Our target is a halobacterial output domain-containing protein from Halobacteria, or possibly a single domain of it. The site spans a helical stretch, a neighbouring strand and adjoining loops.

The target sequence is: MPESPHDRSNAGPQAYRTDGYSMISTRVVLVIADETGTEIDALPTLYETINPEALDQLVESATDRAVSVTFEYYNHRITVTGDGEIDVRPV

Our binder is a nanobody, and it starts as: QVQLQESGGGLVQAGGSLRLSCAASGRSFSTYNMGWFRQAPGKEREFVATVFSKGGILVYADFVKGRFTLSRDNAKNMVYLQMNSLKPEDTAVYYCGATGGDIYSVLEVDYAYWGQGTQVTVSS

Predicted starting complex, target first:
């Protein structure tokens, strides 16, 4: 079982969520796959929306600064907080 | 290199609104990430909001809480910060800043270009 709320919200099976080292960009794709019931290889690549490394760098720069990052991916509005929580909402 | 000039500051009562503008001159405005920071007397310059050149990414400091809206107009080389429901604690000099499009950060140290600032004063 994940020990923090953002770990539970971002991952499928417990093996991927319990160690807490998944990059934000990876977690966004997994959350969207889970929310939409879409297999990961059927999703558009995140790169076409934002470079995954850039997203990871941006969220890391926001650590402990009380800021939130918002973008759209696969018809959802994604909000990532500086503490790594991911919220998804249909557009 | 890009040069930045802020405008639209002023004195307003609490609960009021202001629209800040940042005009950019120089090449390739559409490739820069554009942000707003603010500095109250005796304090460090703090992040307010940034819009990134790719992907429509918007970042806001949590103290904004939906009161400010950041937008950009690449055709006019302008960035706007619409500030509503202003509070006395929003009193500061507001600076427009820019990074190259490959730099993704909310940290002041990563912004290479700055305007001279525009004063916002919110009276209670």

Every structure and outcome here is a computational prediction, not an assay result. Residues are numbered sequentially along each chain, not by an antibody scheme.

At the start, binder Leu58, Tyr60 and Asp62 pair backbone to backbone with target Thr70, Ser68 and Ala66. Side chains from the binder's CDR2 and CDR3 loops cover a largely hydrophobic surface around the target's own Leu58.

## Variant 1: positions 99 and 106

We begin in CDR3 with Thr99 to Ser and Val106 to Ile, and predicted affinity is about the same. Neither residue at 99 makes a lasting contact with the target. Isoleucine at 106 keeps the backbone hydrogen bond to target Ser61 and the contact with Ala62. It also packs against Ser61, to no evident benefit, and neither substitution is kept.

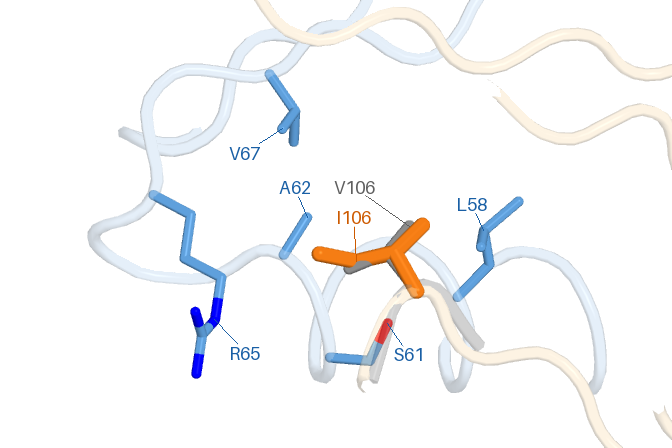
Val106 to Ile near target Ser61 and Ala62, with the old side chain gray, the new one orange and target residues blue. These views use one predicted model apiece and draw its polar contacts as dashes; the text follows the consensus of the predictions, so the two can differ.

## Variant 2: position 58

In CDR2, binder Leu58 to Met ranks about level with the start. Both residues meet target Thr70 through a backbone hydrogen bond, which swapping one hydrophobic side chain for another leaves intact. Leucine stays.

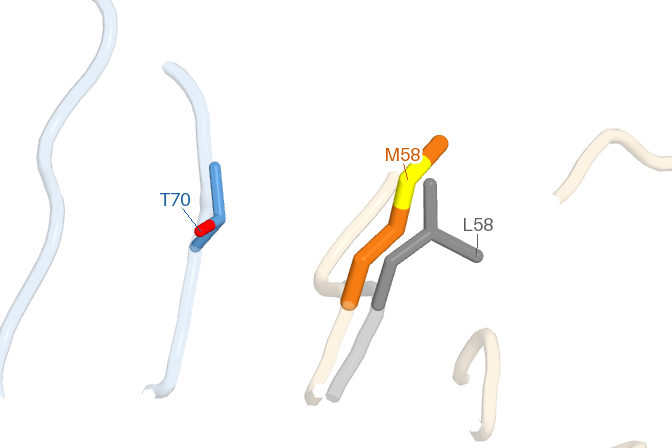
Binder Leu58 to Met beside target Thr70.

## Variant 3: position 58

With binder Leu58 to Tyr, predicted affinity is higher, making this the best design so far. The backbone bond to target Thr70 is unchanged, so the contacts do not explain the gain. Tyrosine generally suits extended strands, which may contribute.

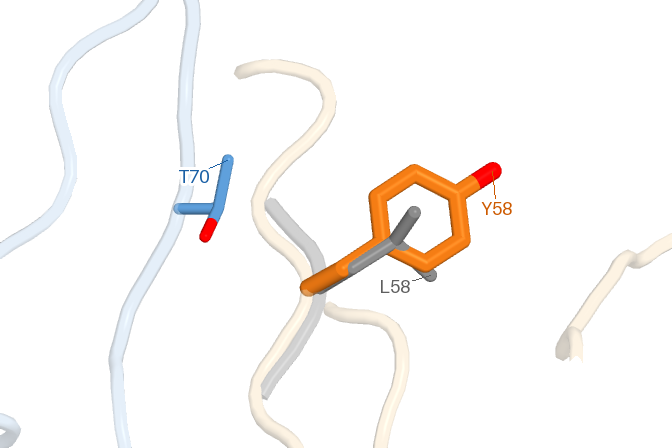
Binder Leu58 to Tyr beside target Thr70.

## Variant 4: position 54

Lys54 to Leu, also in CDR2, is expected to leave affinity much as it is. Lysine only grazes target Thr49, and leucine only brushes Asn51. Charge probably matters little at so peripheral a position, and we keep lysine.

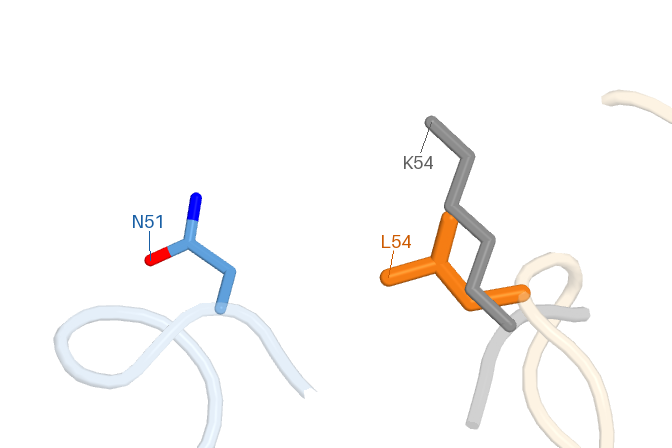
Lys54 to Leu near target Asn51.

## Variant 5: position 104

Back in CDR3, Tyr104 to Ser ranks worse. Tyrosine lies against Ala54 and Leu58 on the target helix, whereas serine reaches only Leu58. Serine may give up packing without supplying anything in return, and it is set aside.

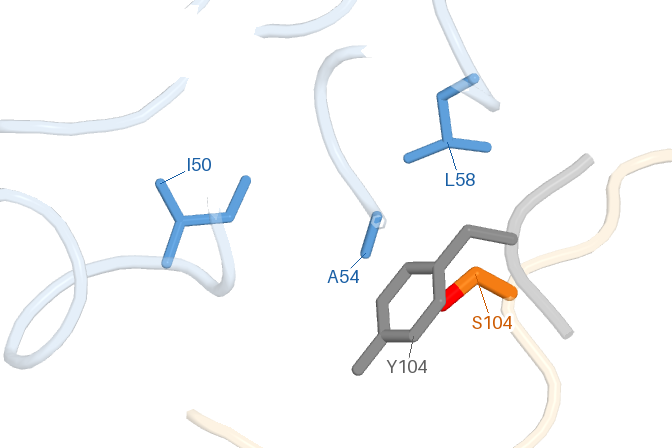
Tyr104 to Ser with target Ile50, Ala54 and Leu58.

## Variant 6: positions 57 and 103

Together, Ile57 to Val in CDR2 and Ile103 to Val in CDR3 are expected to enhance affinity. Valine at 57 retains the hydrophobic contacts with target Ile50 and Phe71 and adds Thr49, while position 103 has no persistent contact before or after.

Elsewhere, binder Tyr104 gains target Asn51, binder Val59 loses target Leu58, and binder Asp62 loses its packing with Val67 and hydrogen bond to Ser68. We cannot credit either substitution alone, and both go forward.

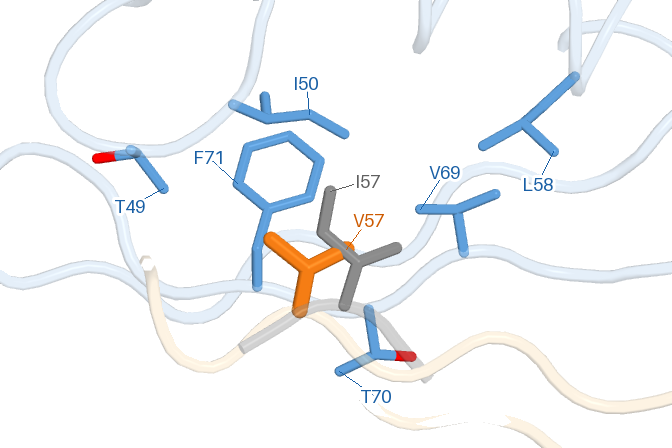
Ile57 to Val among target residues including Thr49, Ile50 and Phe71.

## Variant 7: position 58

The reversion Tyr58 to Leu ranks about the same as the best design so far. The backbone bond to target Thr70 persists. Tyrosine stays, but its earlier advantage over leucine appears to be modest or dependent on its surroundings.

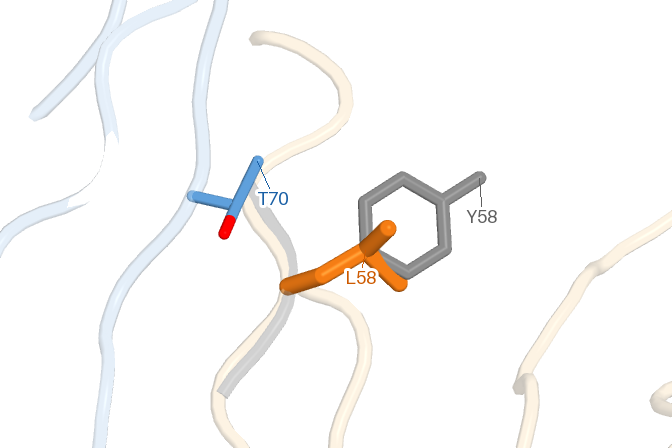
Tyr58 to Leu beside target Thr70.

## Variant 8: position 58

For Tyr58 to Ile, predicted affinity is lower, so tyrosine remains. The bond to target Thr70 survives, and binder Asp62 even regains target Val67, leaving the drop unexplained by contacts. Unlike leucine, isoleucine branches right next to the backbone, and that shape may fit less comfortably here.

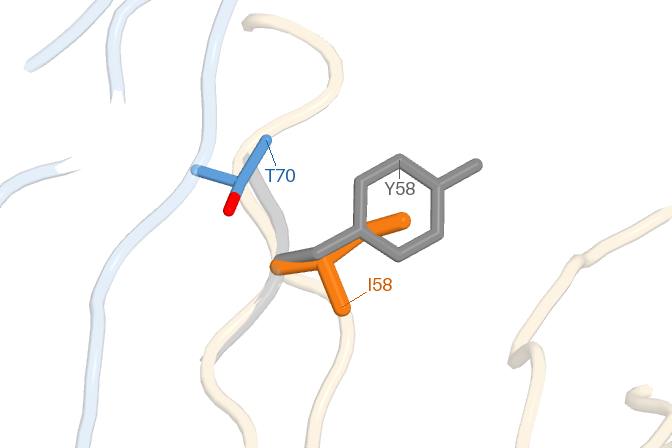
Tyr58 to Ile beside target Thr70.

## Variant 9: position 57

Val57 to Trp ranks far worse and is dropped. Tryptophan keeps target Ile50 but trades Thr49 and Phe71 for Ala54, Leu58 and Val69. Other contacts shift too: binder Val59 moves from target Val67 to Leu58, and binder Tyr104 loses Asn51. The large ring probably cannot fit where valine sits, and reaching other residues does not compensate.

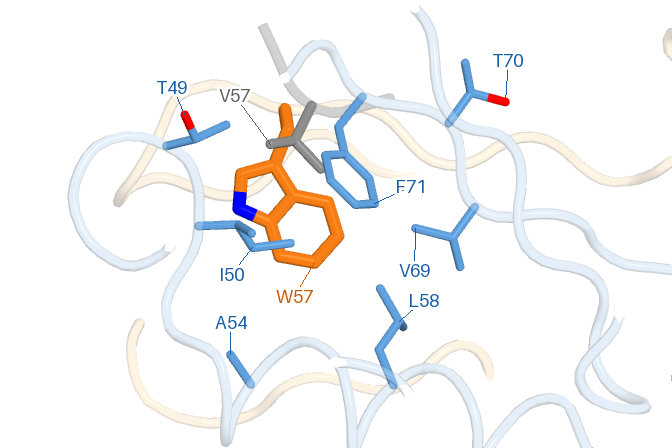
Val57 to Trp among target residues including Ile50, Ala54, Leu58, Val69 and Phe71.

## Variant 10: position 58

Tyr58 to Glu is expected to reduce affinity, and we do not keep it. The backbone still pairs with target Thr70. Binder Asp62 recovers its contacts with Val67 and Ser68, but binder Val57 and Tyr104 lose target Thr49 and Asn51, respectively. Glutamate's charge or its weaker preference for strands could be responsible.

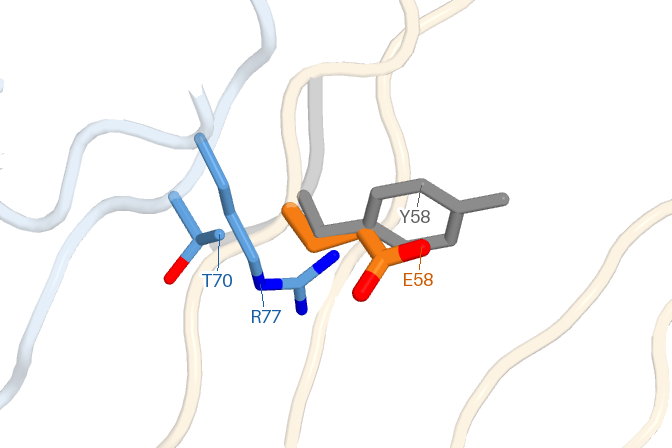
Tyr58 to Glu with target Thr70 and Arg77.

## Variant 11: position 58

With Tyr58 to Thr, predicted affinity is far lower, and tyrosine again stays. The bond to target Thr70 holds, and surrounding contacts shift much as they do with glutamate, although binder Val59 also regains target Leu58. Threonine shares isoleucine's branching and adds polarity, a plausible double penalty, but the contacts do not account for the size of the loss.

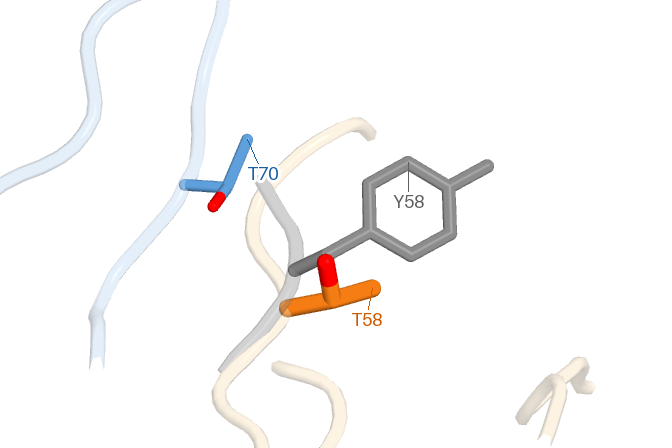
Tyr58 to Thr beside target Thr70.

## Variant 12: position 104

Tyr104 to Asp leaves the ranking essentially unchanged and is not adopted. Aspartate still rests against target Ala54, though it gives up Asn51. In this design, then, the aromatic ring appears dispensable.

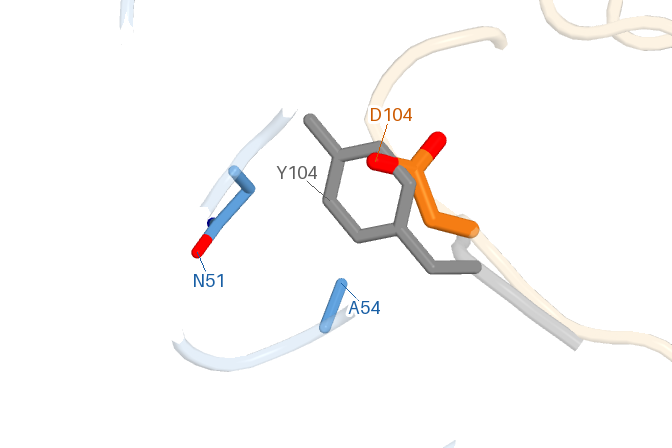
Tyr104 to Asp with target Asn51 and Ala54.

## Variant 13: position 57

Val57 to Thr is expected to reduce affinity sharply. Threonine holds on to target Ile50 but loses Thr49 and Phe71. The two side chains have nearly the same shape, with a hydroxyl replacing a methyl, so the likely cost is placing a polar group against a hydrophobic patch. We keep valine.

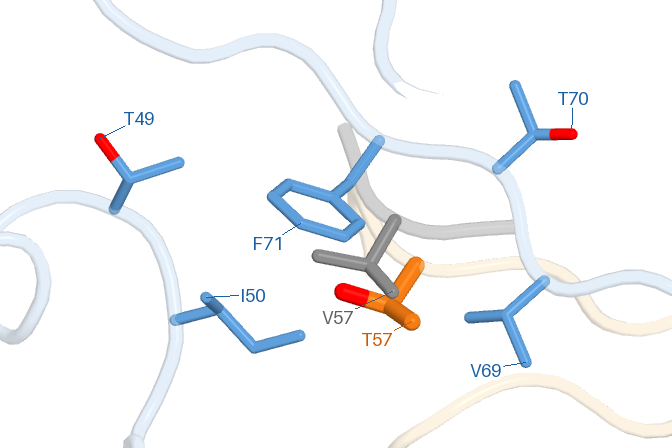
Val57 to Thr among target residues including Thr49, Ile50 and Phe71.

## Variant 14: position 104

Tyr104 to Gly ranks better and becomes the best design so far. In place of tyrosine's packing against target Asn51 and Ala54, glycine's backbone forms hydrogen bonds with target Gln57 and the backbone of target Leu58. Binder Phe52 gains target Ala54 and Leu55, binder Val59 switches from target Val67 to Leu58, and binder Val57 loses Thr49.

Glycine's small size and flexibility probably let the loop settle closer to the helix. Neither serine nor aspartate makes these backbone bonds.

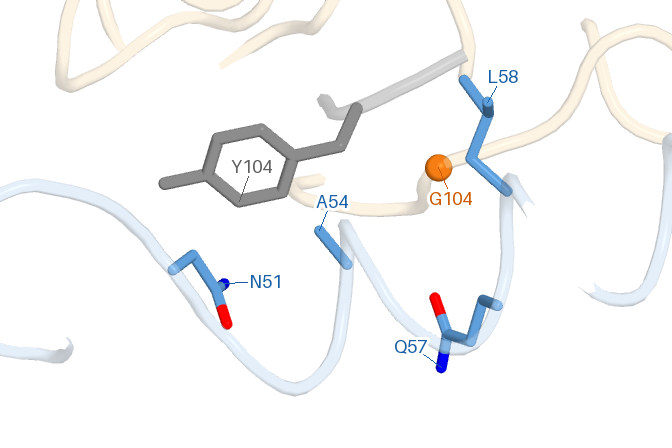
Tyr104 to Gly with target Asn51, Ala54, Gln57 and Leu58.

## Variant 15: position 107

After Leu107 to Arg in CDR3, predicted affinity is little changed. Either side chain leans on target Ser61. Binder Val106 gains packing and a backbone hydrogen bond with target Arg65, and binder Val59 regains Val67, yet these additions bring no clear advantage. Leucine is retained.

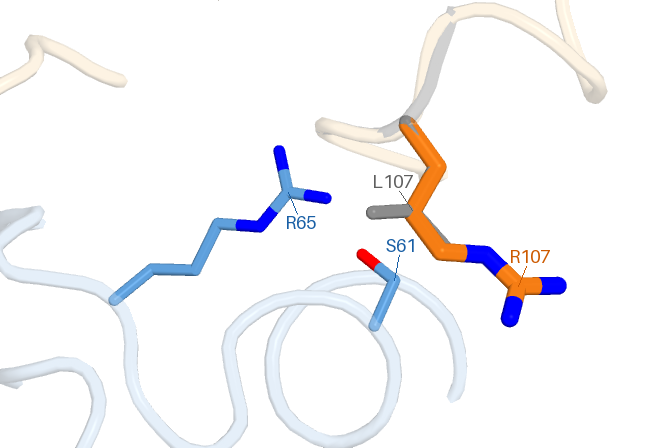
Leu107 to Arg with target Ser61 and Arg65.

## Variant 16: position 59

In CDR2, Val59 to Leu ranks far worse, so valine stays. Both residues touch target Leu58 and Val69. However, binder Phe52 loses target Ala54 and Leu55, and binder Asp62 loses a hydrogen bond to Ser68, while binder Val106 gains Val67. The longer side chain may push its neighbours away from the target.

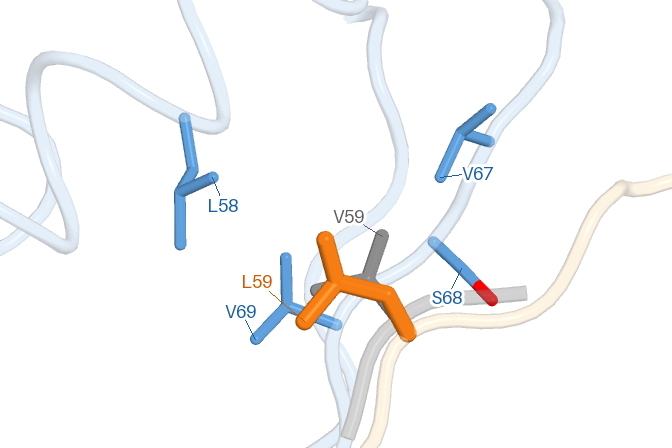
Val59 to Leu with target Leu58, Val67, Ser68 and Val69.

## The resulting design

The best design overall is variant 14: QVQLQESGGGLVQAGGSLRLSCAASGRSFSTYNMGWFRQAPGKEREFVATVFSKGGVYVYADFVKGRFTLSRDNAKNMVYLQMNSLKPEDTAVYYCGATGGDVGSVLEVDYAYWGQGTQVTVSS

It carries Ile57 to Val, Leu58 to Tyr, Ile103 to Val and Tyr104 to Gly. It ranks far better than the start, and its interface is predicted with confidence.

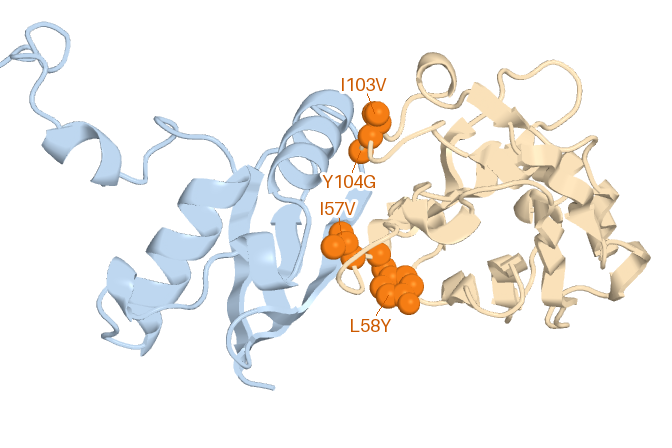
The whole final complex, with the target pale blue, the binder pale orange and side chains that differ from the start as orange spheres.

So what does this target want from a binder? Along the target's strand and adjoining loop, the predictions favor backbone pairing through binder positions 58, 60 and 62. Tyrosine suits 58, with leucine close, while isoleucine, glutamate and especially threonine are disfavored.

On the hydrophobic surface, they favor compact, nonpolar side chains: binder Val57 against target Ile50 and Phe71, and binder Val59 against target Leu58 and Val69. Binder Phe47 and Phe52 add aromatic packing, though neither is varied here. The things to avoid are great bulk or polarity at 57, and even the modest enlargement to leucine at 59.

At the helix, they favor glycine at binder 104, whose backbone bonds directly to the target, flanked by binder Asp102 on target Asn51 and binder Val106 and Leu107 around target Ser61. Merely shrinking 104 to serine or aspartate does not bring the same predicted gain.